The binder, a 74-residue minibinder, covered a largely helical surface of a ParB N-terminal domain-containing protein from the DPANN group, where hydrophobic side chains lay beside exposed arginines. All structures were modeled, so every effect on binding described here is a prediction and not a measurement.

Target sequence: MKKKLLRPNQIITLRDYPVYNEQILKIYFRVFQRNQGRILPPCPVIHKSIGIPKLKGKDSKTKRYNRLLTKYLEENPHAEYFLLDGGHKTAAATLSHKLIPVLLIERNQDFNEAKQLISNGELFGWYIIEKTVKAALKELAKHHFGTEEFLTVKDKVKKMIKNKDVPRYMISAFKRR

Starting binder sequence: KKSGLDRVEELLERLLKDLRSKRDSEDDLEEEFDEFLDLADEAKDDGDPSDEIKKAVVKFLRTLLKLYDPDGRF

The predicted pose of the binder on its target:
Amino acid sequence: MKKKLLRPNQIITLRDYPVYNEQILKIYFRVFQRNQGRILPPCPVIHKSIGIPKLKGKDSKTKRYNRLLTKYLEENPHAEYFLLDGGHKTAAATLSHKLIPVLLIERNQDFNEAKQLISNGELFGWYIIEKTVKAALKELAKHHFGTEEFLTVKDKVKKMIKNKDVPRYMISAFKRR
Amino acid sequence: KKSGLDRVEELLERLLKDLRSKRDSEDDLEEEFDEFLDLADEAKDDGDPSDEIKKAVVKFLRTLLKLYDPDGRF
Repeated sequence: MKKKLLRPNQIITLRDYPVYNEQILKIYFRVFQRNQGRILPPCPVIHKSIGIPKLKGKDSKTKRYNRLLTKYLEENPHAEYFLLDGGHKTAAATLSHKLIPVLLIERNQDFNEAKQLISNGELFGWYIIEKTVKAALKELAKHHFGTEEFLTVKDKVKKMIKNKDVPRYMISAFKRR
Repeated sequence: KKSGLDRVEELLERLLKDLRSKRDSEDDLEEEFDEFLDLADEAKDDGDPSDEIKKAVVKFLRTLLKLYDPDGRF
């Protein structure tokens, strides 16, 4: 699996607003504030050129979902990667003005490698992990089904700051940059 | 002189012991976490850490994160 550093506006985040565990966020925030994000297990992503999480079906809700997705991608060409796991890590990095360490999932064998690394204790488990890229994109589409909007990691964190859904000291640290 | 792996393993054992006995002391956990992060800085300066150091880092983080999210996929 290839590793990369991405900007928060390049990653389309999960439907997990706001982050659900403040203590997990604090732990990751401390790591990123020290500029040590590389010690963390990186976040899995799929580039949109590999595939996008469309659904099969001719019903109106499915057609609406697929149109919303394709319109979003058309209007937001900078949003190139779909997140499979790492809502707290991506938020903490963004609050700290740090790039996000990612693993690029490009082929089915990348999931085999990931499962091995999880089994031997080098990675955490992922929210979306499957045998194939096709299956992962299907599960990701199911996850997003019924959404009214897609957000990048950057947009999600801006919304969290606006709504005061993160601790004040993190908002203060973010604004001092 | 102790190796980087020996130092990480000793710190991990100390942190696990402290977590079992001092779960409510945030100041002690922060101090231990800062020491862990200092060791990670030494590995960064030397390039990529070995697979054994990476495993120890993930094991420490898993233990700490499970304290606050026992149902997490750590």

Binder helix 2 faced target Arg30, Arg34, Gln36 and Ile39, while helix 3 and the tail lay against target Ile24, Ile27, Tyr28 and Phe124. Each candidate was made from and compared with the reference, the best design up to that point. All mutations refer to the binder.

## Candidate 1

Relative to the starting design, F33L, K44Q and D69S raised predicted affinity. In helix 2, Leu33 kept the packing on target Ile27 and Arg30 but gave up target Val31, which binder Leu37 picked up. Gln44 added a hydrogen bond to target Arg38, plausibly a better neighbor for an amide than for lysine. In the tail, Ser69 lost a hydrogen bond to target Tyr20. The three effects could not be separated, and all three mutations entered the reference.

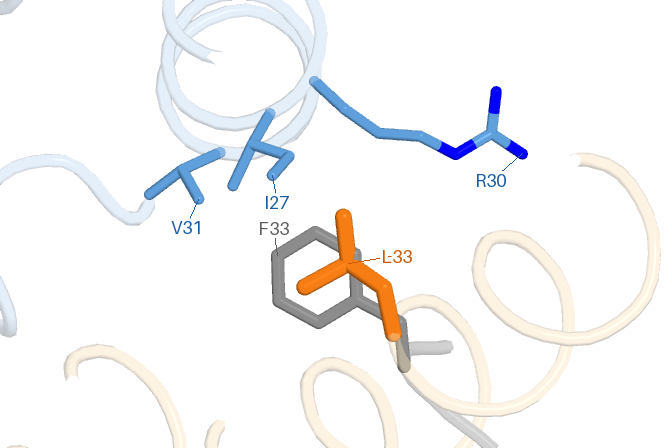
F33L is shown with target Ile27, Arg30 and Val31 (old side chain gray, new side chain orange, target residues blue). These views use one predicted model apiece and draw its polar contacts as dashes; a bond that most other predictions lack is treated as absent in the text.

## Candidate 2

The combination of L37Y, D38K and S69M was predicted to be strongly destabilizing for binding. Tyr37 hydrogen-bonded to the target backbone at Ile27 and Val31 but lost leucine's contacts with target Gln36. Lys38 abolished the salt bridge to target Arg34, and placing a positive charge there was probably costly. Met69 reached further, to target Tyr20 and Asn21, without rescuing the candidate.

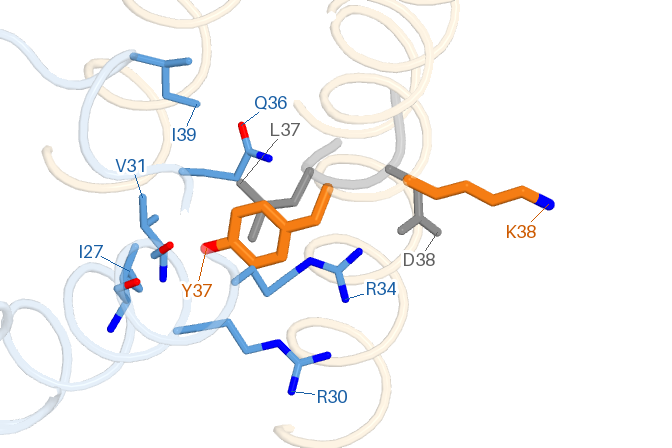
L37Y and D38K are shown with target Ile27, Arg30, Val31, Arg34, Gln36 and Ile39.

## Candidate 3

The variant carrying E30D, L37F and Q44E was predicted to bind much less strongly. The shorter Asp30 only grazed target Arg30, and Glu44 lost hold of target Arg38 despite their complementary charges. Phe37 reached target Ile39 but gave up the backbone hydrogen bond to target Gln36, again raising the possibility that a ring fitted this site poorly.

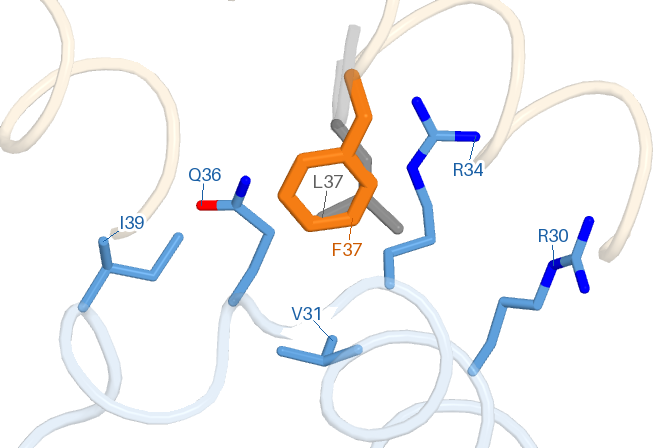
L37F is shown with target Arg30, Val31, Arg34, Gln36 and Ile39.

## Candidate 4

With V57A, V58L and L65F in helix 3, the modeled complex was about as stable as before. Ala57 still touched target Ile39, Leu58 retained target Pro41, Glu122 and Phe124, and Phe65 kept all of leucine's partners. This face appeared to tolerate changes in hydrophobic size, but the reference was unchanged.

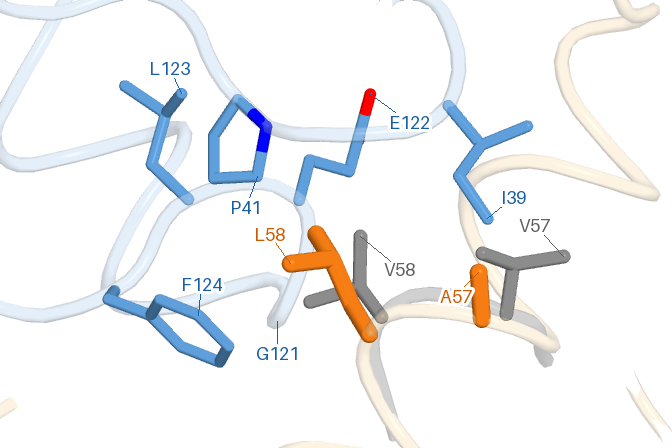
V58L and V57A are shown with target Ile39, Pro41, Glu122 and Phe124.

## Candidate 5

Against the reference, L37R, K55G and F74L lowered predicted affinity. Arg37 made none of leucine's contacts, perhaps because it was repelled by the target's arginines. Gly55 no longer packed on target Glu122, and the terminal Leu74 left target Ile24 while keeping target Phe124. The whole pose also shifted, which made individual effects hard to assign.

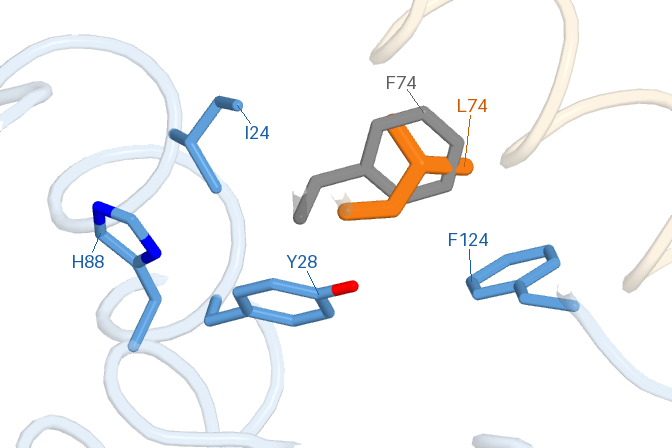
F74L is shown with target Ile24, Tyr28, His88 and Phe124.

## Candidate 6

Pairing E30D with the reversion L33F was destabilizing for binding in the model. Asp30 kept the salt bridge to target Arg30 and added a backbone hydrogen bond, while Phe33 regained target Val31. These added contacts did not explain the decline.

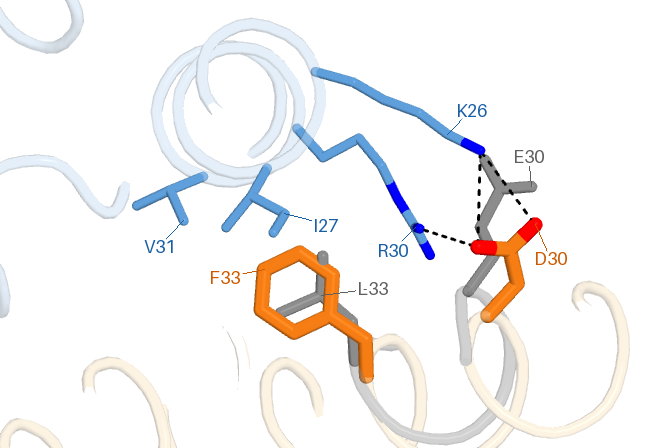
L33F and E30D are shown with target Lys26, Ile27, Arg30 and Val31.

## Candidate 7

The F36Y and Y68I variant was expected to bind far less strongly. Tyr36 lost even the marginal contact with target Ile39. At the end of helix 3, Ile68 still packed on target Gln23, Ile24 and Ile27 but lacked the backbone hydrogen bond to target Asn21. Hydrogen bonds to target Gln36 and Arg38 also disappeared, suggesting a disturbance across the interface.

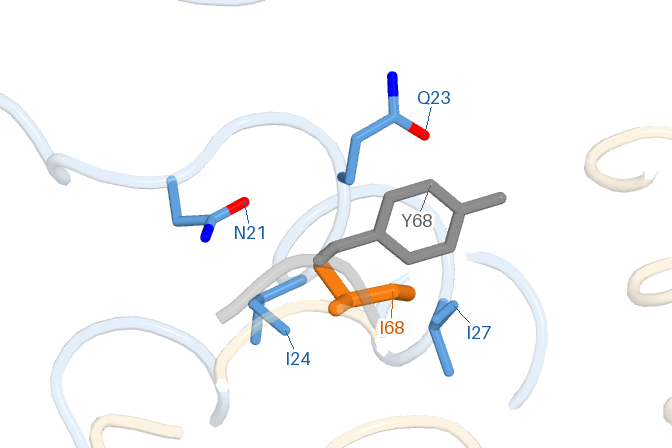
Y68I is shown with target Asn21, Gln23, Ile24 and Ile27.

## Candidate 8

Once the binder acquired L33I and D38E, the predicted complex was less stable. Glu38 preserved the salt bridge to target Arg34, whereas Ile33 made only glancing contact with target Ile27 and Arg30. Isoleucine branches close to the backbone and may have filled this site less well than leucine, although it was not tested alone.

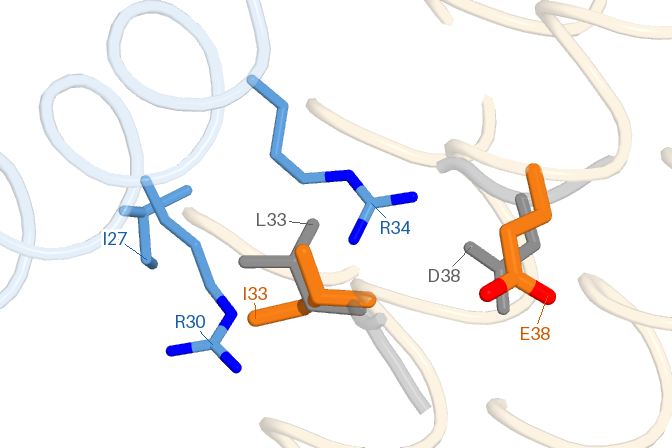
L33I and D38E are shown with target Ile27, Arg30 and Arg34.

## Candidate 9

Compared with the reference, D34Q and F74Y sharply lowered predicted affinity. Neutral Gln34 forfeited aspartate's salt bridges to target Arg30 and Arg34. Tyr74 left target Ile24, Tyr28 and Phe124 and formed a backbone hydrogen bond with target His88 instead. Either the lost charge pairing or the displaced tail could have been responsible.

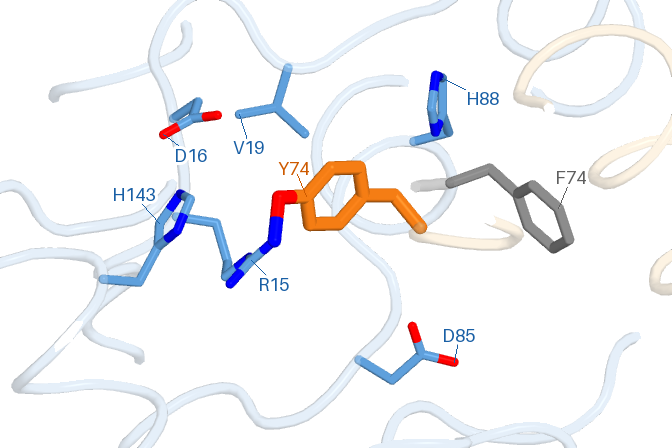
F74Y is shown with target Arg15, Asp16, Val19, Asp85, His88 and His143, with the old binder superposed on the new pose.

## Candidate 10

The single mutation E30Q was predicted to be stabilizing for binding. Glutamate had packed on and formed a salt bridge with target Arg30, which Gln30 hardly touched, and binder Leu37 lost its backbone hydrogen bond to target Gln36. The contacts therefore did not account for the gain, but this salt bridge was evidently dispensable. E30Q was carried forward.

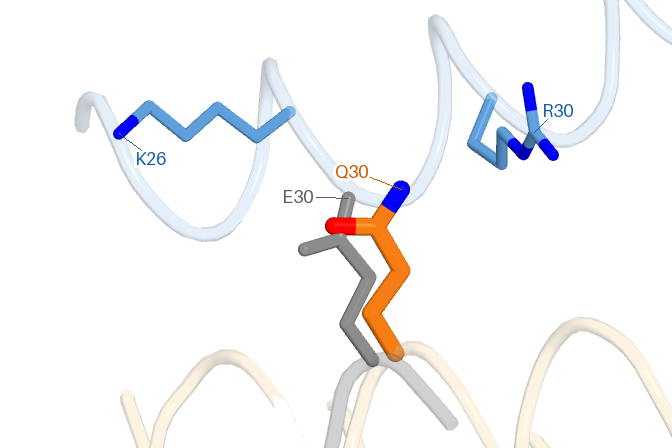
E30Q is shown with target Lys26 and Arg30.

## Candidate 11

The Y68H variant was predicted to bind less strongly. His68 kept the backbone hydrogen bond to target Asn21 and the packing on target Gln23 and Ile24, but no longer reached target Ile27. The smaller, more polar ring probably covered this hydrophobic patch less completely.

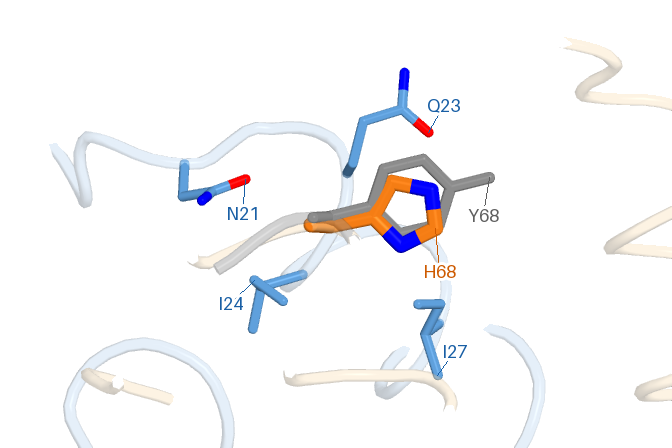
Y68H is shown with target Asn21, Gln23, Ile24 and Ile27.

## Candidate 12

With P49F, D51E and F74L, the modeled complex became less stable. Binder positions 49 and 51 had made no lasting contact with the target. Phe49, in a loop, only brushed target Ile39, while Glu51 in helix 3 brought its negative charge near target Glu122, a likely repulsion. Leu74 again lost target Ile24.

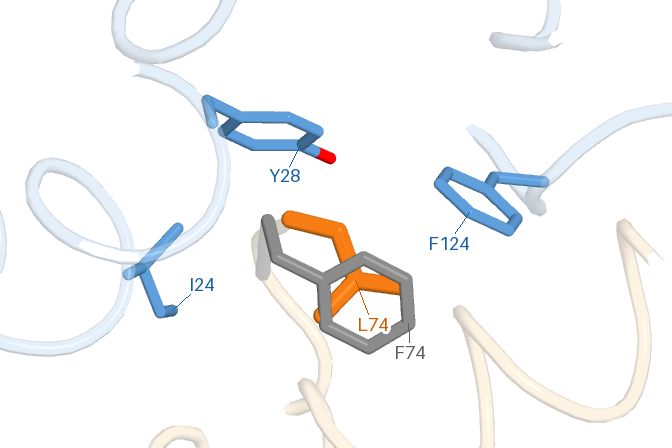
F74L is shown with target Ile24, Tyr28 and Phe124.

## Candidate 13

Relative to the reference, E26H and S69E reduced computed affinity. His26 in helix 2 gave up the salt bridge to target Lys26, and binder Asp41 lost its own to target Arg34. Glu69 gained a hydrogen bond to target Asn21, which apparently did not compensate.

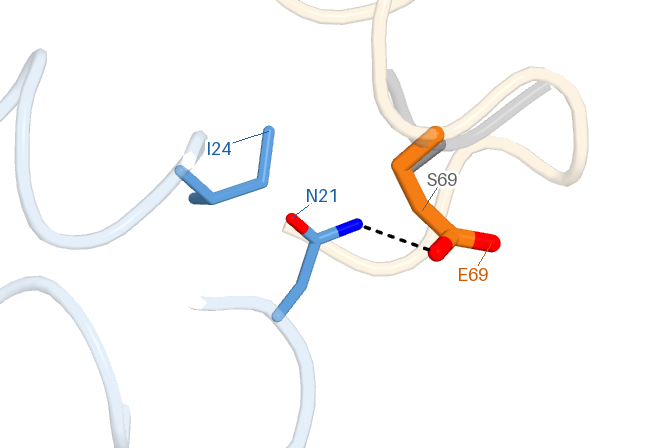
S69E is shown with target Asn21 and Ile24.

## Candidate 14

Together, K22G and V57S were stabilizing for binding in the model. Binder position 22, in a loop, had no persistent target contact before or after, and Ser57 lost valine's packing on target Ile39. The contacts offered no explanation for the improvement. Both mutations joined the reference.

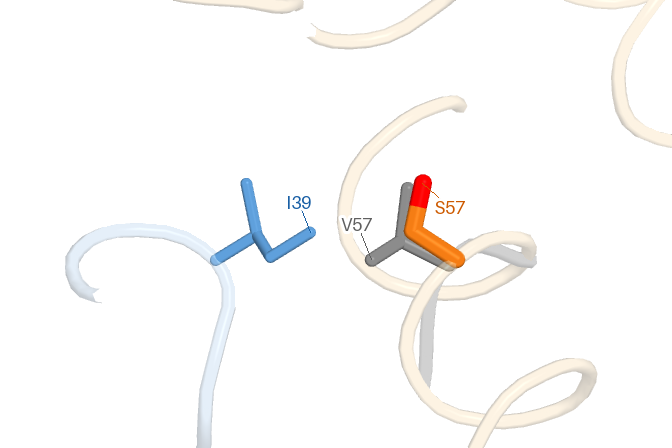
V57S is shown with target Ile39.

## Candidate 15

The R62K variant was expected to bind about as strongly as the reference. In helix 3, Lys62 packed on target Phe124 as arginine had, suggesting that either long aliphatic stem sufficed. The reference kept Arg62.

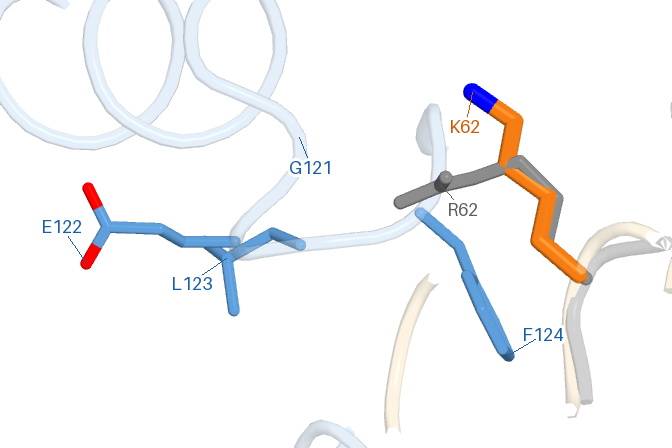
R62K is shown with target Gly121, Glu122, Leu123 and Phe124.

## Candidate 16

With F74R alone, the predicted complex was far less stable. Arg74 lost the packing on target Ile24 and Phe124 and the backbone hydrogen bond to target Tyr28. Binder Ser69 and Arg73 also came away from target Ile24 and Tyr127, respectively. A hydrophobic last residue thus seemed to anchor the whole tail.

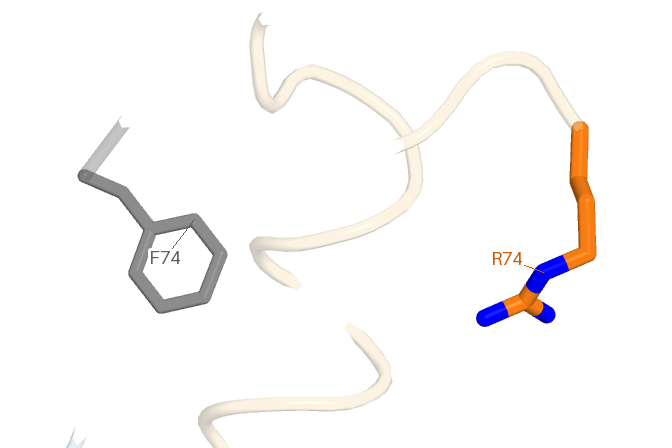
F74R is shown with the old binder superposed on the new pose and no target residue near enough to be drawn.

## Candidate 17

Combining R62K and F74L kept predicted affinity near baseline, and the reference was retained. Lys62 again packed on target Phe124. Leu74 lost target Ile24 but preserved the contacts with target Phe124 and Tyr28. Because R62K alone had been neutral, leucine appeared adequate at position 74, so the declines in candidates 5 and 12 more likely came from their other mutations.

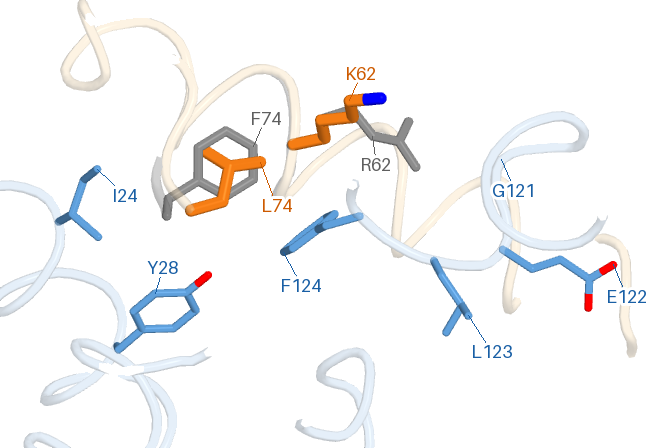
F74L and R62K are shown with target Ile24, Tyr28, Glu122 and Phe124.

## Final design and target preferences

Candidate 14 was the best design overall, carrying K22G, E30Q, F33L, K44Q, V57S and D69S. It was predicted to bind far better than the start, with a confidently modeled interface.

Final binder sequence: KKSGLDRVEELLERLLKDLRSGRDSEDDLQEELDEFLDLADEAQDDGDPSDEIKKASVKFLRTLLKLYSPDGRF

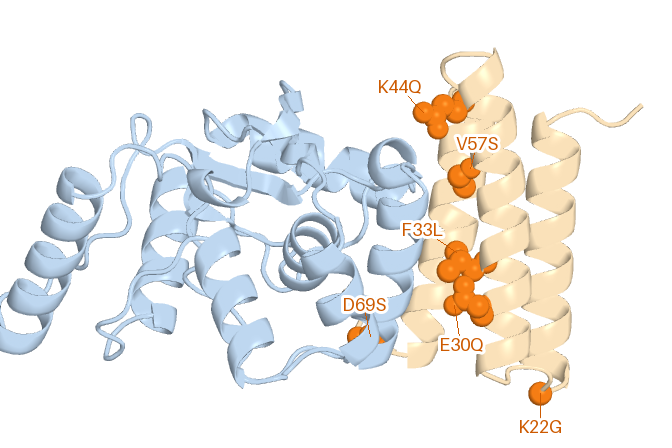
The final complex is shown with the target pale blue, the binder pale orange and the side chains that differ from the start as orange spheres.

The predictions favored hydrophobic cover over target Ile24, Ile27, Tyr28 and Phe124, supplied by binder Leu33, Val58, Leu64, Leu65, Tyr68 and Phe74. Tyrosine was preferred to histidine at 68, and position 74 accepted phenylalanine or leucine but not arginine. Positions 58 and 65 tolerated larger hydrophobic residues, and 62 took either arginine or lysine.

Along helix 2, the models favored Leu37 against target Val31 and Gln36, with acidic residues at binder positions 26, 34, 38 and 41 facing target Lys26, Arg30 and Arg34. Acids were not preferred everywhere: glutamine outperformed glutamate at binder position 30, and the best design also had glutamine at 44. On the weaker evidence of combined mutations, the predictions argued against aromatic or basic residues at 37, loss of the acids at 26, 34 or 38, and negative charge close to target Glu122.